# Fitting a nanobody to a bacterial OB-fold protein

The target, a bacterial Zn-ribbon domain-containing OB-fold protein, offers a site built from strands and loops. The chemical problem is to displace water from this uneven surface, matching the shapes of nonpolar side chains while finding partners for the polar groups that become buried.

Target sequence: MADTATTEYTKPLPNREDPQYAPFWEAAKGHRLVMQRCTQCAHIRWPANPVCTECLAPGFEWAELSGRGELFTWVNFFQGYHPEWAKETPYNVALVKLEEGPVMLTNVTDAADEDLRAGMPMEVWFDDVTDEVAIPKFRPRS

Starting nanobody: EVQLVESGGGLVQAGGSLRLSCVASGIGSYLYAPAWYRQPPGNERDWVATIVEDITLYADSVKGRFTVSRDNAKNTLYLQMNSLEPEDTATYYCWDYQREIWGQGTLVTVSS

All structures and outcomes here are model predictions, untested by experiment. Residues are numbered sequentially along each chain, not by an antibody scheme. Each variant is made from, and compared with, the best design so far, called the incumbent. The first incumbent is the starting nanobody, which has no reliable placement on the target.

## 1. Tyr97 to Gln

Mutating the binder's Tyr97 to Gln, in CDR3, decreases predicted affinity. A flexible amide replaces an aromatic ring, but neither design docks reliably, so contacts cannot explain the result.

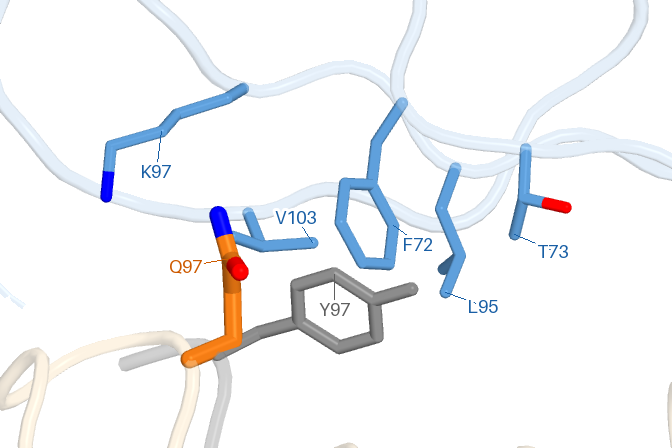
Tyr97 to Gln with target Phe72, Thr73, Leu95, Lys97 and Val103; close-ups show the old side chain in gray, the new in orange and target residues in blue. These views use one predicted model apiece and draw its polar contacts as dashes; a bond that most other predictions lack is treated as absent in the text.

## 2. Tyr32 to Leu

With Tyr32 changed to Leu in CDR1, the variant comes out behind in the prediction. Leucine keeps nonpolar character but gives up the ring and hydroxyl. Placement is uncertain before and after, leaving the cause open.

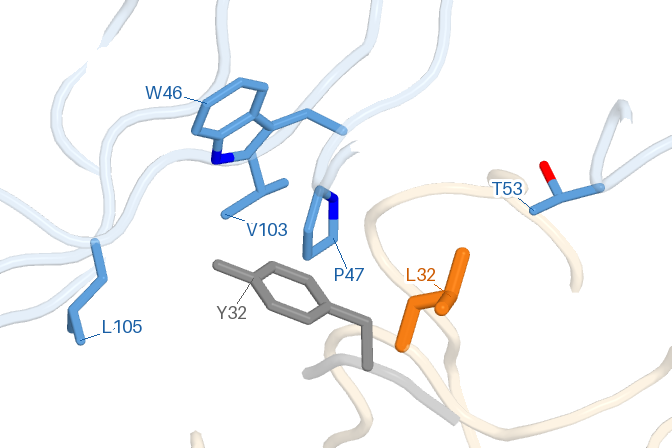
Tyr32 to Leu with target Trp46, Pro47, Thr53, Val103 and Leu105.

## 3. Leu57 to Asn

Predicted affinity decreases when CDR2's Leu57 becomes Asn. This makes a greasy side chain polar, although without a dependable pose no particular contact can be blamed. The starting design remains the incumbent.

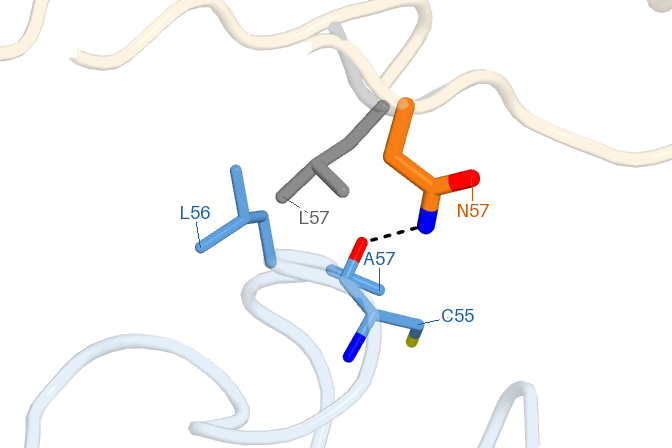
Leu57 to Asn with target Cys55, Leu56 and Ala57, the old binder overlaid on the new pose.

## 4. Asp54 to Gly

Asp54 to Gly, in CDR2, comes out ahead in the prediction and becomes the incumbent. The nanobody now has a defined pose, yet Gly54 makes no persistent contact with the target. The benefit may be indirect, from removing a charge or allowing the loop to turn differently.

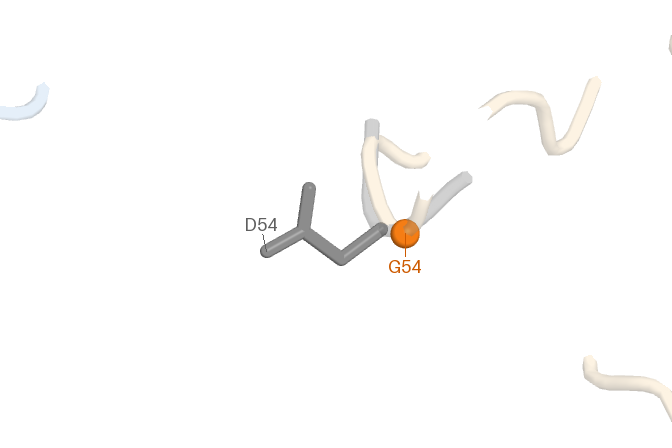
Asp54 to Gly, with no target residue close enough to draw.

## 5. Tyr30 to Leu

Replacing Tyr30 with Leu in CDR1 leaves predicted affinity about the same. The tyrosine only grazes the target's Pro47, and leucine makes no lasting contact, so there seems to be little at stake here. The incumbent keeps Tyr30.

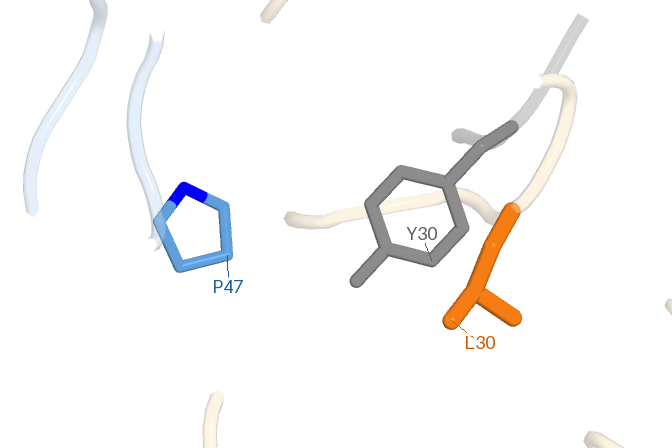
Tyr30 to Leu with target Pro47.

## 6. Glu100 to Gln

The CDR3 mutation Glu100 to Gln sharply decreases predicted affinity. Glu100 forms a salt bridge with the target's Lys97, whereas the variant has no reliable pose. Glutamine is similar in size but neutral, which suggests that the charge helps anchor the loop.

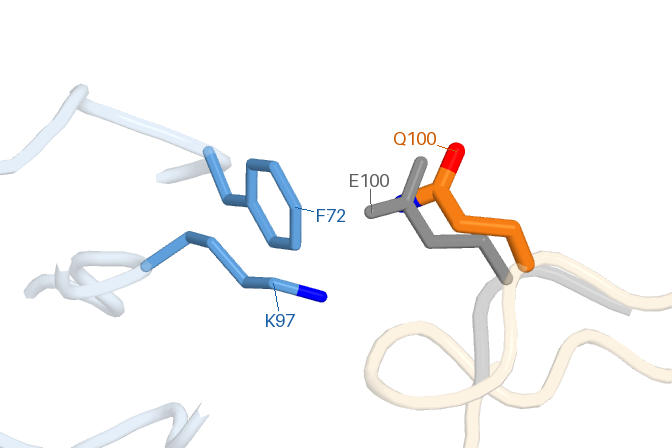
Glu100 to Gln with target Phe72 and Lys97, the variant overlaid on the earlier pose.

## 7. Tyr32 to Phe

Tyr32 to Phe comes out far behind in the prediction. In the incumbent, this CDR1 tyrosine lies against the target's Trp46 and Pro47 and hydrogen-bonds to Trp46. Phenylalanine lacks only the hydroxyl, yet docking becomes uncertain, so that polar group appears important in this pose.

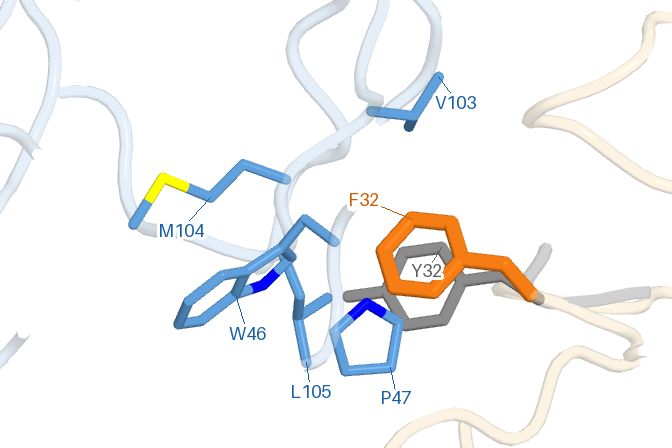
Tyr32 to Phe with target Trp46, Pro47, Val103, Met104 and Leu105.

## 8. Gln98 to Leu

Changing Gln98 to Leu in CDR3 brings a large decrease in predicted affinity. The glutamine hydrogen-bonds to the target backbone at Trp46 and Val103 while resting against Pro102 and Val103. Leucine's side chain cannot form hydrogen bonds, which may be why the pose dissolves. Even beside nonpolar side chains, backbone groups need polar partners.

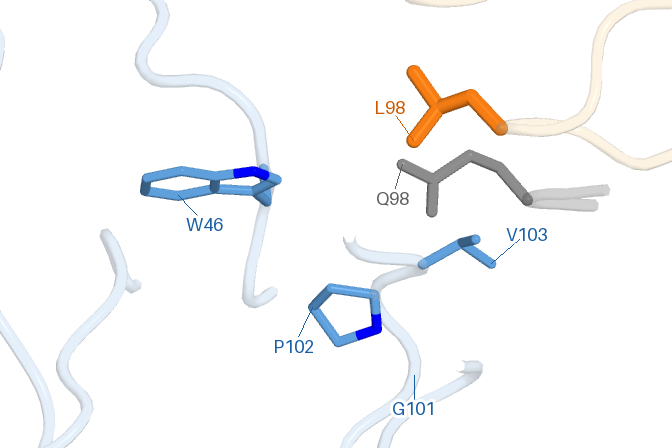
Gln98 to Leu with target Trp46, Gly101, Pro102 and Val103.

## 9. Gly28 to Ile

Predicted affinity increases with Gly28 to Ile in CDR1. Glycine has no sustained target contact, while isoleucine reaches Thr53 and Leu56 in a target loop. Its branched hydrocarbon probably shields their nonpolar surfaces from water. Ile28 joins Gly54 in the incumbent.

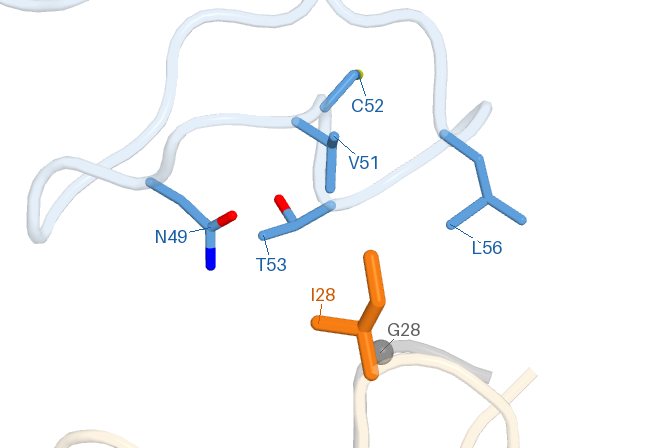
Gly28 to Ile with target Asn49, Val51, Cys52, Thr53 and Leu56, the old binder overlaid on the new pose.

## 10. Leu57 to Glu

Mutating Leu57 to Glu puts the variant far behind in the prediction. This CDR2 leucine sits against the target's Val75 and Val93, and with glutamate the model cannot place the nanobody reliably. Valines offer no compensation for stripping water from a carboxylate. A preference for nonpolar chemistry would also fit the earlier asparagine result.

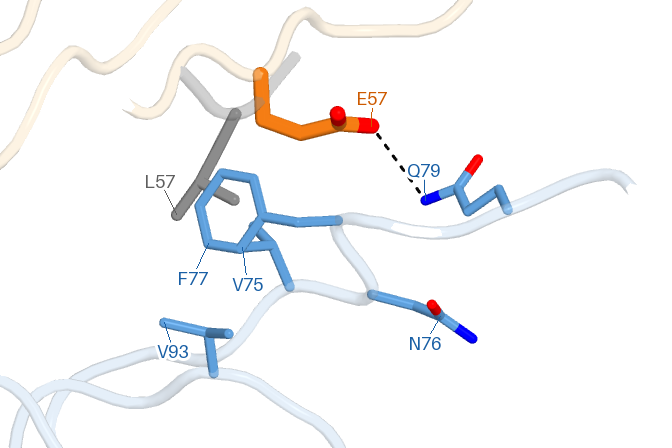
Leu57 to Glu with target Val75, Asn76, Phe77, Gln79 and Val93.

## 11. Tyr32 to Met

When Tyr32 becomes Met, predicted affinity decreases steeply. In the current incumbent, the tyrosine contacts the target's Trp46, Pro47 and Met104 and hydrogen-bonds to the backbone of Leu105. Methionine leaves no dependable pose. Like Leu and Phe, it apparently cannot replace a ring and hydroxyl acting together.

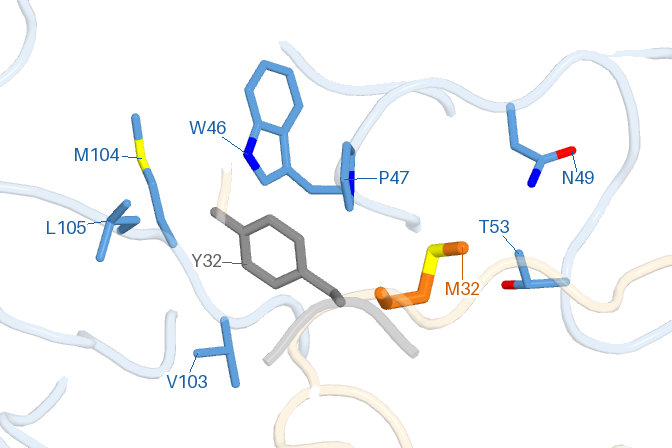
Tyr32 to Met with target Trp46, Pro47, Met104 and Leu105 among the residues drawn.

## 12. Leu57 to Phe

The variant carrying Leu57 to Phe comes out ahead in the prediction and becomes the incumbent. The ring retains contact with the target's Val75 and Val93 and adds Thr73, Trp74, Leu95 and Leu105. Unlike Asn or Glu, it offers a broad nonpolar face to these strands.

The pose also shifts. The binder's framework Trp47 moves from target Val75 to Phe72 and Thr73, and its Ile55 meets Val93. Meanwhile, binder Tyr32 loses its hydrogen bond to Leu105, and Tyr97 loses contact with Thr73. The gain probably reflects this whole rearrangement.

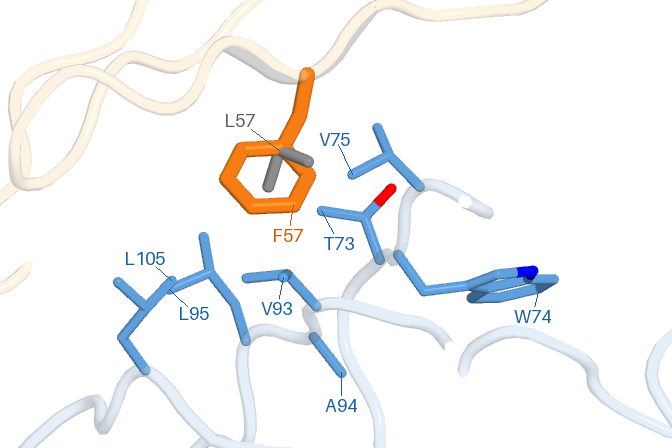
Leu57 to Phe with target Thr73, Trp74, Val75, Val93, Ala94, Leu95 and Leu105, the old binder overlaid on the new pose.

## 13. Thr56 to Ile

Thr56 to Ile, in CDR2, decreases predicted affinity. Both residues merely brush the target's Val75, so the extra hydrocarbon finds little to cover. Neighboring Phe57 loses contact with target Leu95, though that need not be the cause. Thr56 stays.

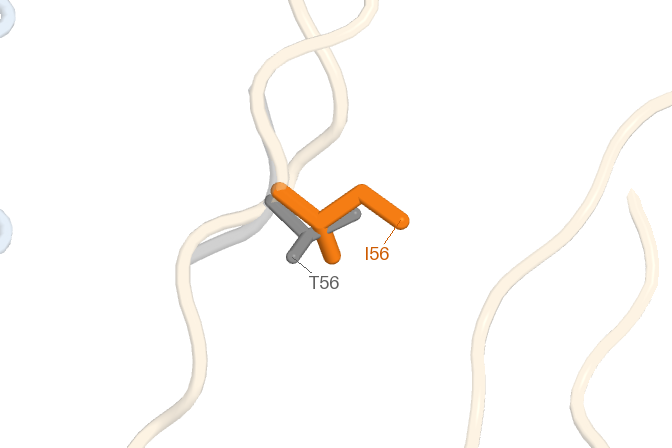
Thr56 to Ile, with no target residue near enough to appear.

## 14. Val52 to Pro

Exchanging Val52 for Pro in CDR2 leaves the variant behind in the prediction. Either residue touches the target's Leu95 and Leu105, but Phe57 again parts from Leu95. Proline restricts the backbone and removes its amide hydrogen, so it may strain the loop. The incumbent is unchanged.

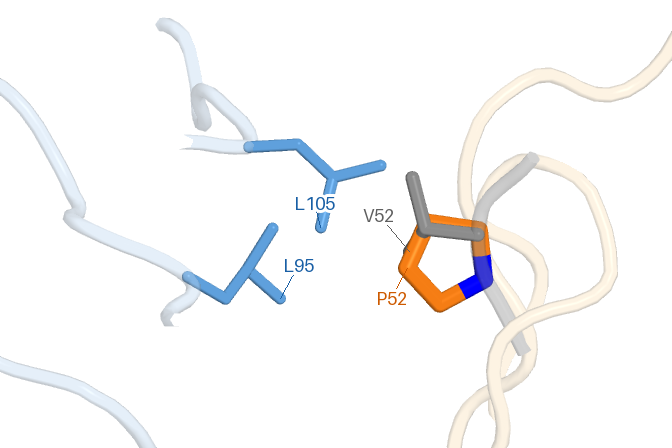
Val52 to Pro with target Leu95 and Leu105.

## 15. Tyr97 to His

With Tyr97 mutated to His in CDR3, predicted affinity increases greatly, and this variant becomes the incumbent. Both rings contact the target's Phe72 and Val103, while neighboring Gln98 gains contact with Val103. Histidine remains aromatic, unlike the glutamine tried earlier, and its smaller ring may let the loop settle closer.

These contacts only partly explain so large a gain. Phe57 loses Leu95 here too, so that loss alone is a poor explanation for the previous two outcomes.

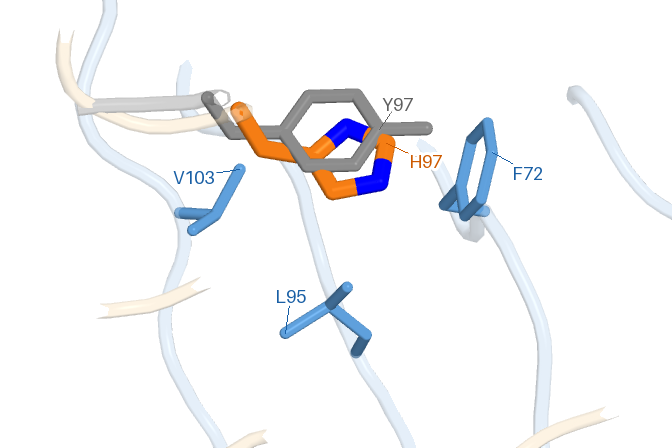
Tyr97 to His with target Phe72, Leu95 and Val103.

## The resulting design

The best design overall carries Gly28 to Ile, Asp54 to Gly, Leu57 to Phe and Tyr97 to His. It comes out far ahead of the start in the prediction, with a confidently modelled interface.

Final nanobody: EVQLVESGGGLVQAGGSLRLSCVASGIISYLYAPAWYRQPPGNERDWVATIVEGITFYADSVKGRFTVSRDNAKNTLYLQMNSLEPEDTATYYCWDHQREIWGQGTLVTVSS

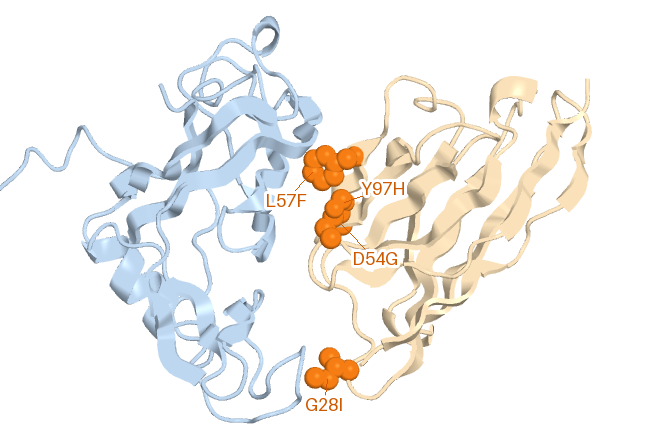
The whole complex, with the target pale blue, the binder pale orange and side chains that differ from the start as orange spheres.

## What this target wants from a binder

The predictions favor nonpolar coverage of the target's strands. Binder Phe57 spreads across Thr73, Trp74, Val75, Val93, Ala94 and Leu105, flanked by the binder's Trp47, Val52 and Ile55. A compact ring at binder position 97 suits target Phe72 and Val103. On the loop side, binder Ile27 and Ile28 cover Leu56, with Ile28 also reaching Thr53.

Polar anchors complete the modelled interface. Binder Gln98 hydrogen-bonds to the backbone of Trp46 and Val103, Arg99 does so at Thr53, and Glu100 pairs its negative charge with target Lys97. Binder position 32 favors tyrosine beside Trp46 and Pro47, although it shows no hydrogen bond in the final pose and was not varied after the shift.

The predictions argue against Asn or Glu at binder position 57, Leu at 98, loss of the charge at 100, and replacement of Tyr32. They also prefer Gly to Asp at 54, Val to Pro at 52, and Thr to Ile at 56. Added nonpolar bulk is favored where it can reach a matching surface without displacing a polar anchor.